The target was an Mth938-like domain-containing protein.

Target sequence: MKLQLDRPDGLNTFTAYGEGYVSVNGIRHSCNLAVLPERLIPDWTQATFDTLRVEDFAWLASLDAEIILLGTGNRLRFPTPDLMRPLAQAQKGLEVMDLPAACRTYNVLIGEGRKVAAGLLLA

Starting nanobody sequence: QVQLQESGGGLVQAGGSLRLSCAASGSTSSIFRMGWYRQAPGKEREFVAAIYSVGITSYADSVKGRFTISRDNAKNTVYLQMNSLKPEDTAVYYCAVRDLERPGEKYWGQGTQVTVSS

Modelled complex:
Amino acid sequence: MKLQLDRPDGLNTFTAYGEGYVSVNGIRHSCNLAVLPERLIPDWTQATFDTLRVEDFAWLASLDAEIILLGTGNRLRFPTPDLMRPLAQAQKGLEVMDLPAACRTYNVLIGEGRKVAAGLLLA
Amino acid sequence: QVQLQESGGGLVQAGGSLRLSCAASGSTSSIFRMGWYRQAPGKEREFVAAIYSVGITSYADSVKGRFTISRDNAKNTVYLQMNSLKPEDTAVYYCAVRDLERPGEKYWGQGTQVTVSS
Repeated sequence: MKLQLDRPDGLNTFTAYGEGYVSVNGIRHSCNLAVLPERLIPDWTQATFDTLRVEDFAWLASLDAEIILLGTGNRLRFPTPDLMRPLAQAQKGLEVMDLPAACRTYNVLIGEGRKVAAGLLLA
Repeated sequence: QVQLQESGGGLVQAGGSLRLSCAASGSTSSIFRMGWYRQAPGKEREFVAAIYSVGITSYADSVKGRFTISRDNAKNTVYLQMNSLKPEDTAVYYCAVRDLERPGEKYWGQGTQVTVSS
């Protein structure tokens, strides 16, 4: 799926997604990827959704962003509340969605000038 | 690069207390997790305690209620207050950090010996 969005110059935006990949600024990535407006962090976790731990959420909470998107891959799945505690302690919003929704939502929020980061699981 | 320097180890009687320190220097701005591990002779290194930049703490079951981890952000230093020490706490204690850029990797200190005598 290719994405058609107005984007700010020089910022990371999703330009495509598909099975097992996302593209950021035209470059394909096939790993669990964290995306911020000005940086990419490949392999931000070695976990699958079912092996996510509180440390993964503490890592997300430490990012320089106000809104954190968790993309759960090809289907929507919700972490337990205990896992999400670091986001609450950091007073950051966490939005959980599947991969396509995470890519689209990130691009919208970037276009609105919001401080957003997306932590993506590809499966 | 991050450099880690542990201190505060030594010999203590069972029931006593020690406070370990680990000072981080170098490229410290991206550290999100600082923690302690320990290794007794002939055993694998095991997790003891960690503190995250967001203030969350975590402890191994064997030390809960006896050990307290804390951090001084101005000094990039993590502390482990160890109370009610037992002979089975005898080990080399290692400081470890993880940073935001390579979250799957740990950076280790050289270790400090803690010996608890009966």

Every structure and every effect on binding described here was predicted by computation, and none was measured.

## Trial 1: Ser53→Arg

The mutation Ser53→Arg, in CDR2, made the nanobody a better predicted binder. The starting design could not be placed reliably on the target, whereas in the variant Arg53 lay against target Ser62 and formed a hydrogen bond to its backbone. Arginine's length probably let it reach a backbone acceptor that serine could not. This variant became the working design.

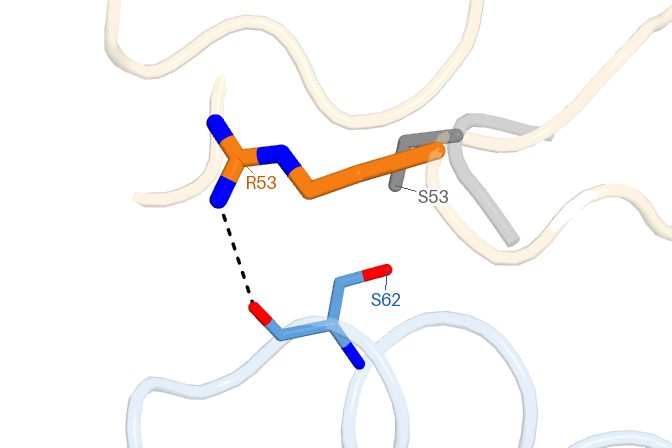
Ser53→Arg beside target Ser62, with the old side chain in gray, the new one in orange and the target in blue. The close-ups each come from a single predicted structure, whose polar contacts are dashed; the text follows the consensus of the predictions, so the two can differ.

## Trial 2: Ile56→Leu and Arg98→Pro

Combining Ile56→Leu in CDR2 with Arg98→Pro in CDR3 gave a far poorer predicted binder, with no dependable position on the target. Ile56 had rested on target Pro86 and Gln89, and Arg98 had formed a salt bridge with target Glu55. Proline removes that positive charge and restricts the backbone, a plausible cause, although this trial could not separate the two mutations. Neither was kept.

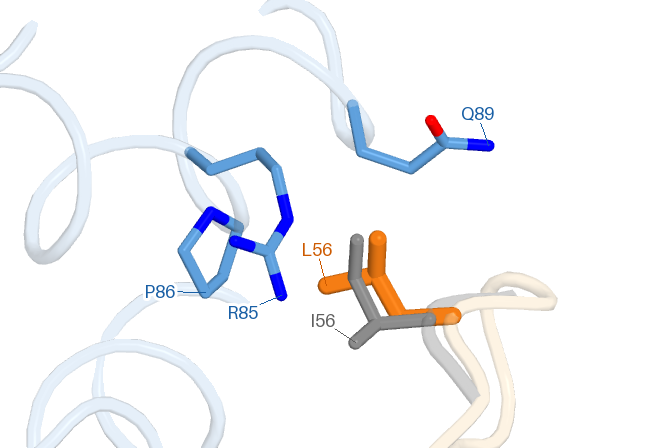
Ile56→Leu, overlaid on the earlier pose, with target Arg85, Pro86 and Gln89.

## Trial 3: Pro103→Ala

With Pro103→Ala in CDR3, the nanobody was a much poorer predicted binder. Pro103 had sat against target Trp44 and Trp59, and without it no convincing complex emerged. A proline ring fits well against aromatic faces and also stiffens its loop, so alanine may have sacrificed both contact and shape. The proline stayed.

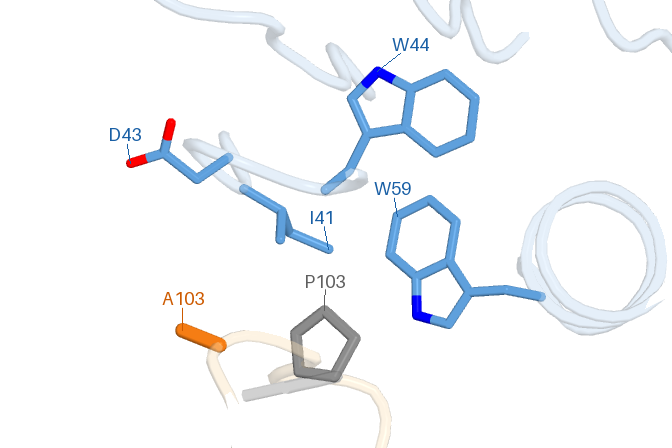
Pro103→Ala, overlaid on the earlier pose, with target Ile41, Asp43, Trp44 and Trp59.

## Trial 4: Tyr52→Asp and Leu100→Glu

Tyr52→Asp in CDR2 and Leu100→Glu in CDR3 together produced a far poorer predicted binder and were discarded. Tyr52 had contacted target Glu55 and Ala58, while Leu100 had lain against target Trp59 and Ser62, with a backbone hydrogen bond to the tryptophan. The variant's placement was uncertain. Exchanging two largely nonpolar side chains for carboxylates probably cost packing, and Asp52 may also have been repelled by the target's Glu55.

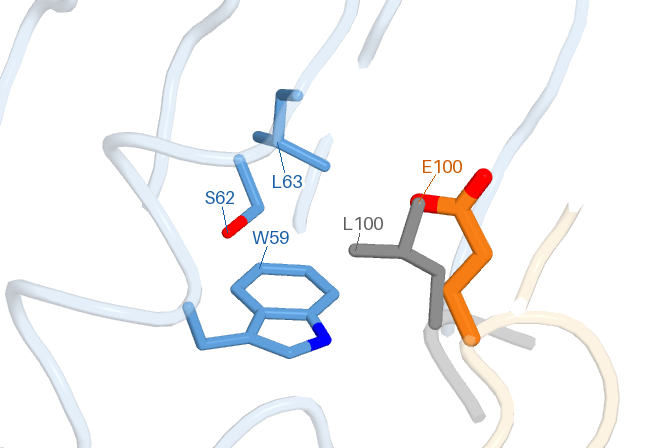
Leu100→Glu, overlaid on the earlier pose, with target Trp59, Ser62 and Leu63.

## Trial 5: Arg98→Tyr

The single CDR3 mutation Arg98→Tyr yielded a much poorer predicted binder that lacked a well-defined binding mode. Tyrosine can donate a hydrogen bond, but it is neutral and cannot reproduce arginine's salt bridge with target Glu55. The result suggested that this position needed a positive charge, and the working design kept Arg98.

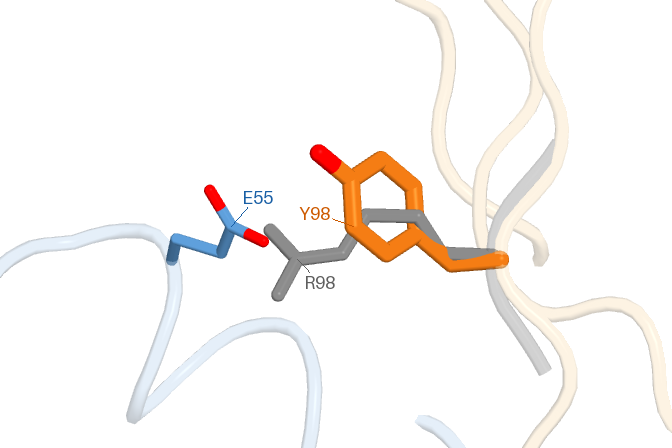
Arg98→Tyr, overlaid on the earlier pose, with target Glu55.

## Trial 6: Ser30→Asp

Ser30→Asp, in CDR1, gave a better predicted binder. The serine had made no consistent contact with the target, but the aspartate formed a salt bridge with target Arg39, on a strand. The gain probably came from giving an idle position a complementary charge without surrendering an existing contact. Asp30 joined Arg53 in the working design.

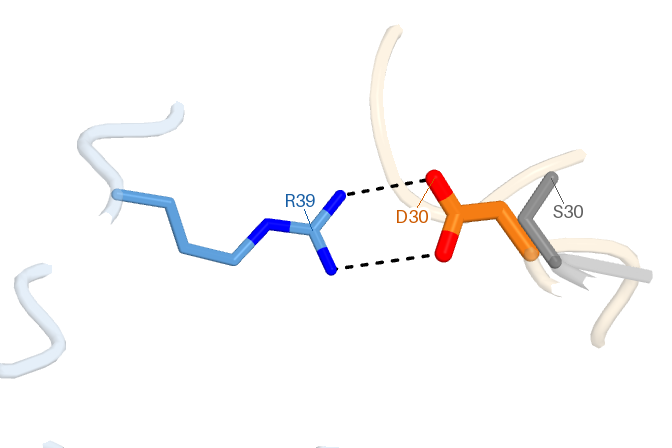
Ser30→Asp beside target Arg39.

## Trial 7: Val54→Met

After Val54→Met in CDR2, the nanobody was a far poorer predicted binder. Valine had touched target Ala61 and Ala90 and made a backbone hydrogen bond to target Gln89, whereas the variant could not be positioned with confidence. Methionine is also nonpolar, so the contacts offered no clear explanation, though its extra length may have been hard to accommodate in this design. Val54 was retained.

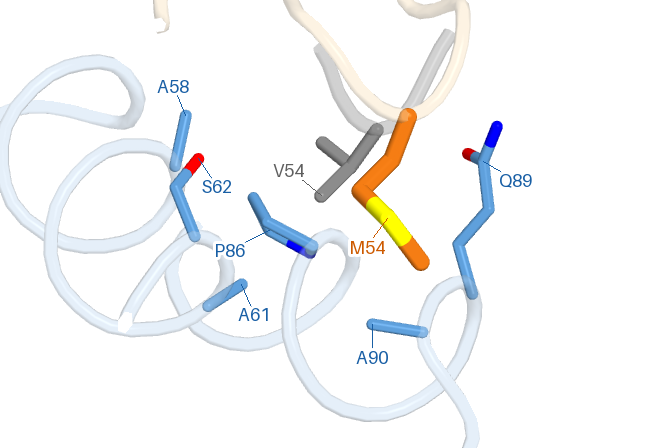
Val54→Met, overlaid on the earlier pose, with target Ala58, Ala61, Ser62, Pro86, Gln89 and Ala90.

## Trial 8: Leu100→Asn and Pro103→Tyr

Two CDR3 mutations, Leu100→Asn and Pro103→Tyr, made a much poorer predicted binder with no reliable fit to the target. Both original residues had leaned on target Trp59, with Leu100 also reaching target Ser62 and Pro103 target Trp44. The polar amide, the bulky phenol or both may have spoiled the packing around the tryptophans. The pair was dropped.

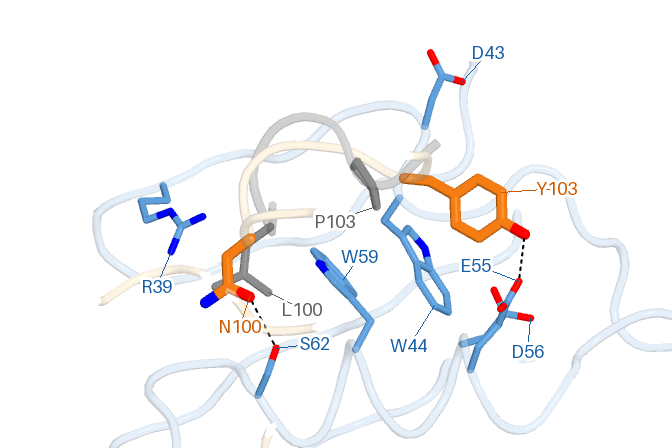
Leu100→Asn and Pro103→Tyr among target residues including Trp44, Trp59 and Ser62.

## Trial 9: Val54→Met and Arg98→Lys

When Val54→Met in CDR2 was paired with Arg98→Lys in CDR3, the result was a far better predicted binder, and both mutations entered the working design. Met54 kept valine's contacts with target Ala61 and Ala90 and also lay against target Ala58, Pro86 and Gln89, spanning two helices, although the backbone hydrogen bond was no longer seen. Lys98 preserved the salt bridge with target Glu55 and packed against that residue as well. Elsewhere, the binder's Phe32, Ile56 and Leu100 gained contacts with target Glu55, Arg85 and Leu63, respectively.

Methionine alone had been strongly unfavorable in the same background, so its effect depended on Lys98. Perhaps the smaller cation let the nanobody settle into a position where methionine fitted. Lys98 was not tried alone, which left each mutation's share of the gain unknown.

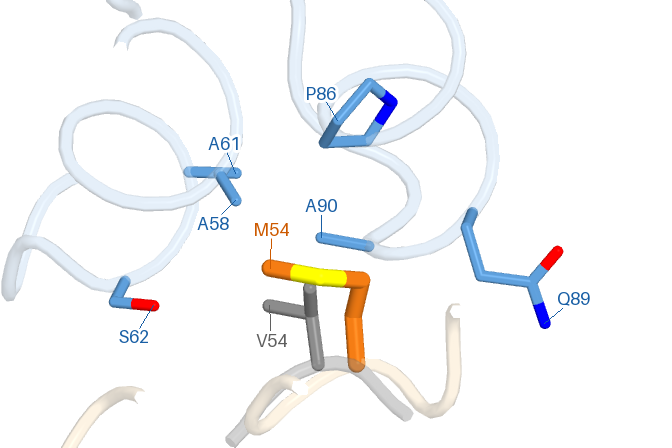
Val54→Met with target Ala58, Ala61, Ser62, Pro86, Gln89 and Ala90.

## Trial 10: Glu101→Gly

Glu101→Gly, in CDR3, left the nanobody a comparable predicted binder. Glutamate had lain against target Arg39 and formed a salt bridge with it, while glycine only grazed target Arg39 and Ile41. The packing of Lys98 against target Glu55 and of Leu100 against target Leu63 also lapsed. These interactions appeared dispensable, perhaps in part because the binder's Asp30 offered the arginine another partner. The working design kept Glu101.

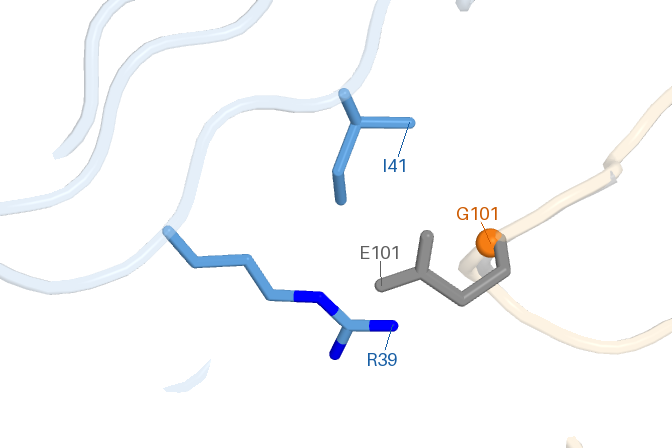
Glu101→Gly beside target Arg39 and Ile41.

## Trial 11: Pro103→Met

The CDR3 mutation Pro103→Met resulted in a far poorer predicted binder and was rejected. Where proline had nestled against target Trp44 and Trp59, methionine merely brushed target Asp43. Hydrophobicity alone was evidently insufficient, and the tryptophans seemed to require the compact ring or the loop shape it imposed.

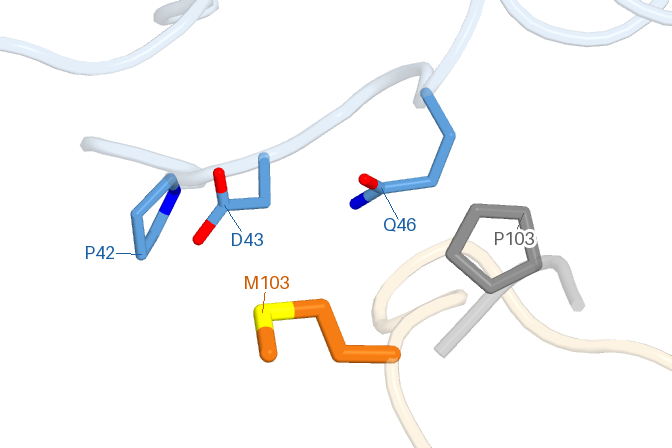
Pro103→Met, with the earlier binder overlaid on the new pose, near target Pro42, Asp43 and Gln46.

## Trial 12: Ile56→Val

Shortening a CDR2 side chain by Ile56→Val made neither a better nor a poorer predicted binder. Valine still met target Pro86 and Gln89 but no longer reached target Arg85, and the binder's Leu100 lost its contact with target Leu63. The smaller branched side chain apparently preserved the packing that mattered. With nothing gained, Ile56 stayed.

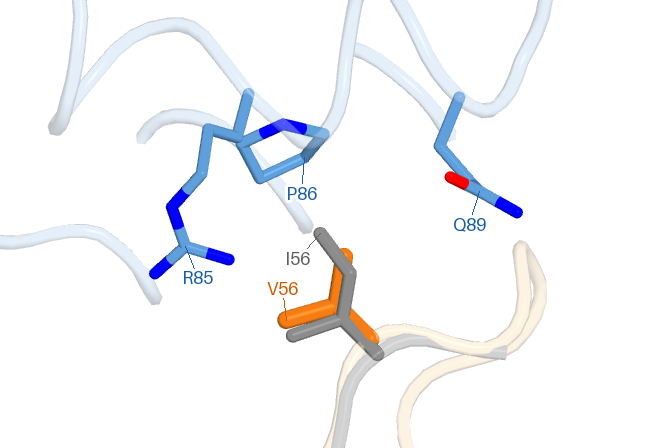
Ile56→Val beside target Arg85, Pro86 and Gln89.

## Trial 13: Phe32→Lys and Pro103→Ser

The variant carrying Phe32→Lys in CDR1 and Pro103→Ser in CDR3 was a much poorer predicted binder, without a credible docked arrangement. Phe32 had covered target Glu55 and Trp59, and Pro103 target Trp44 and Trp59. Both mutations thus replaced a nonpolar neighbor of the same tryptophan with a polar one. Losing proline could have sufficed, so the effect of Lys32 remained unresolved. Neither was adopted.

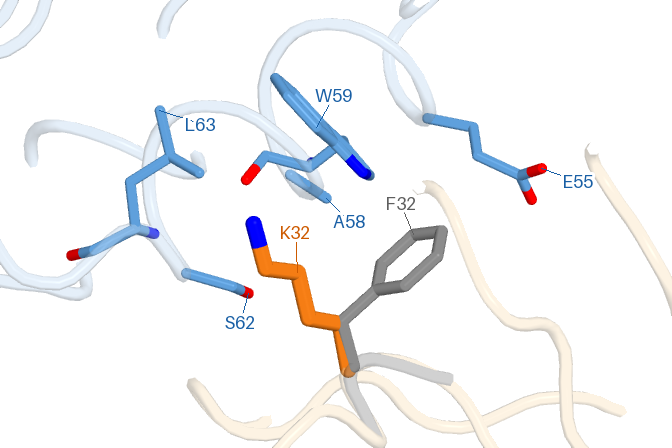
Phe32→Lys, overlaid on the earlier pose, with target Glu55, Ala58, Trp59, Ser62 and Leu63.

## Trial 14: Pro103→Leu

Introducing Pro103→Leu into CDR3 gave a far poorer predicted binder, and the contacts with target Trp44 and Trp59 gave way to an ill-defined complex. Alanine, methionine and leucine had now each fallen short despite their range of nonpolar shapes. That pattern pointed to proline's ring and constrained backbone, and the working design was unchanged.

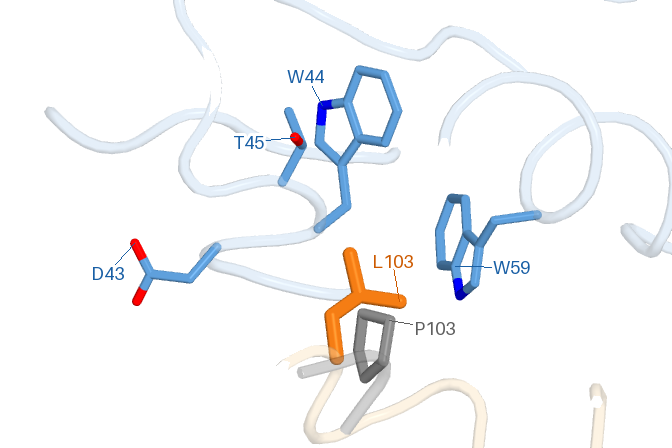
Pro103→Leu with target Asp43, Trp44, Thr45 and Trp59.

## Trial 15: Phe32→Leu and Tyr52→Trp

Together, Phe32→Leu in CDR1 and Tyr52→Trp in CDR2 made a much poorer predicted binder whose orientation was uncertain. Phe32 had contacted target Glu55 and Trp59, while Tyr52 had rested on target Glu55 and Ala58 and hydrogen-bonded to the glutamate. Leucine lacks a flat aromatic face, and tryptophan is larger than tyrosine and has no hydroxyl. Either difference could have upset the fit, and both mutations were set aside.

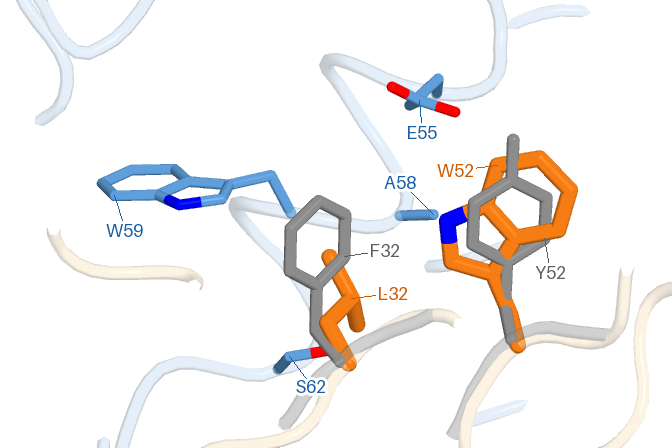
Tyr52→Trp and Phe32→Leu, overlaid on the earlier pose, with target Glu55, Ala58, Trp59 and Ser62.

## Trial 16: Tyr52→Lys

On its own, Tyr52→Lys in CDR2 produced a far poorer predicted binder. Lysine might in principle have paired with target Glu55, yet no trustworthy complex was obtained. A complementary charge apparently could not replace a rigid ring that lay against target Glu55 and Ala58 while presenting a hydrogen-bond donor. Tyr52 remained.

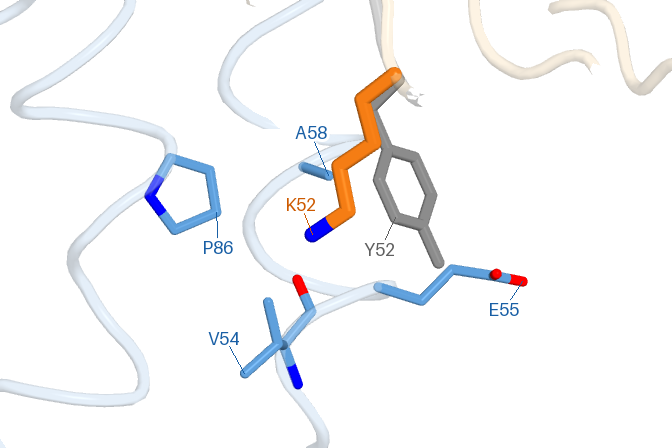
Tyr52→Lys, overlaid on the earlier pose, with target Val54, Glu55, Ala58 and Pro86.

## Trial 17: Met54→Gly

Met54→Gly, in CDR2, left a much poorer predicted binder and was not carried forward. Glycine made a backbone hydrogen bond to target Gln89 but lost methionine's packing across target Ala58, Ala61, Pro86, Gln89 and Ala90. The binder's Lys98 and Glu101 also ceased to pack against target Glu55 and Arg39, respectively. The largely nonpolar patch between the helices seemed to need a side chain to cover it.

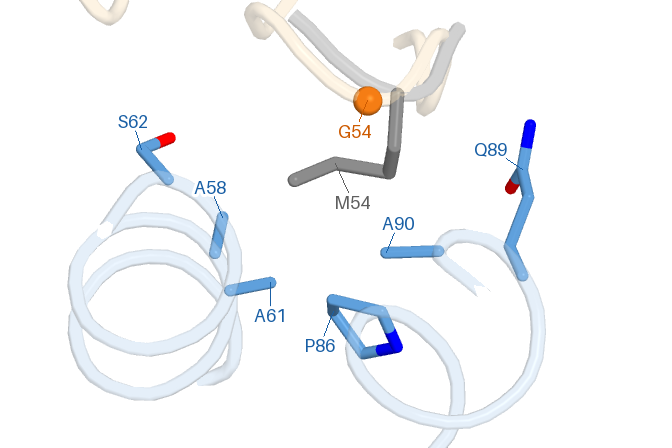
Met54→Gly with target Ala58, Ala61, Ser62, Pro86, Gln89 and Ala90.

## Trial 18: Ile56→Leu

With Ile56→Leu in CDR2, the nanobody was about as good a predicted binder as before, and Ile56 was kept. Isoleucine had sat against target Arg85, Pro86 and Gln89, whereas leucine only skimmed these and the target's Val54. Packing between the binder's Glu101 and target Arg39 was also lost. This tolerance suggested that Arg98→Pro had caused the decline in trial 2, although the background had since changed.

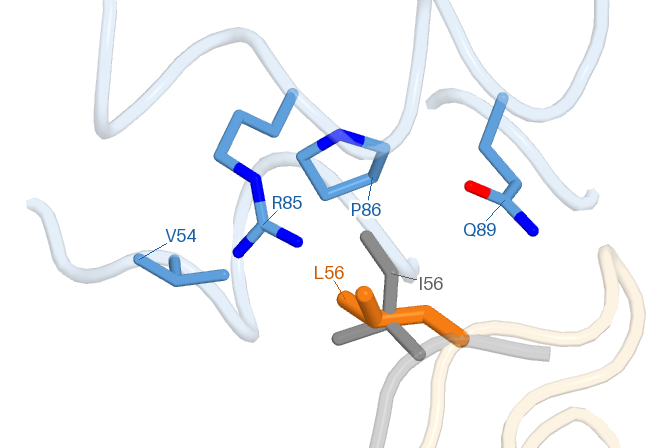
Ile56→Leu beside target Val54, Arg85, Pro86 and Gln89.

## The resulting design

The best design was that of trial 9, carrying Ser30→Asp, Ser53→Arg, Val54→Met and Arg98→Lys. It was a far better predicted binder than the starting nanobody, and its interface was modelled with confidence.

Final sequence: QVQLQESGGGLVQAGGSLRLSCAASGSTSDIFRMGWYRQAPGKEREFVAAIYRMGITSYADSVKGRFTISRDNAKNTVYLQMNSLKPEDTAVYYCAVKDLERPGEKYWGQGTQVTVSS

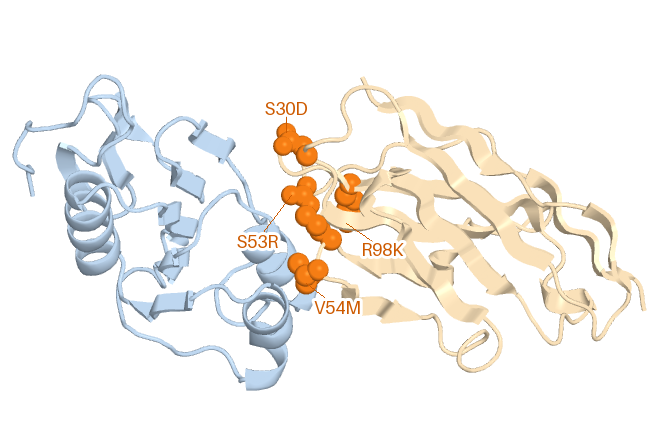
The whole final complex, with the target in pale blue, the binder in pale orange and the side chains that differ from the start as orange spheres.

## What the predictions favored

Around the target's Glu55, the predictions favored both positive charge and aromatic packing. The binder's Lys98 and Arg33 supplied salt bridges, Tyr52 a ring and a hydrogen bond, and Phe32 a second ring, although Arg33 was never varied and Phe32 never varied alone. Target Trp44 and Trp59 were best met by proline at binder position 103, supported by the nonpolar Leu100, which was changed only in pairs. The patch between the target's helices favored methionine at binder position 54, provided that lysine occupied position 98.

The binder's Arg53 and Asp30 added useful polar contacts, with the backbone of target Ser62 and with target Arg39, respectively. Binder position 56 accepted any of three branched aliphatic residues, and position 101 tolerated glycine. The changes to avoid in the binder, by these predictions, were replacing Pro103 or Tyr52, removing the positive charge at position 98, stripping the side chain from position 54, and placing methionine there while Arg98 remained.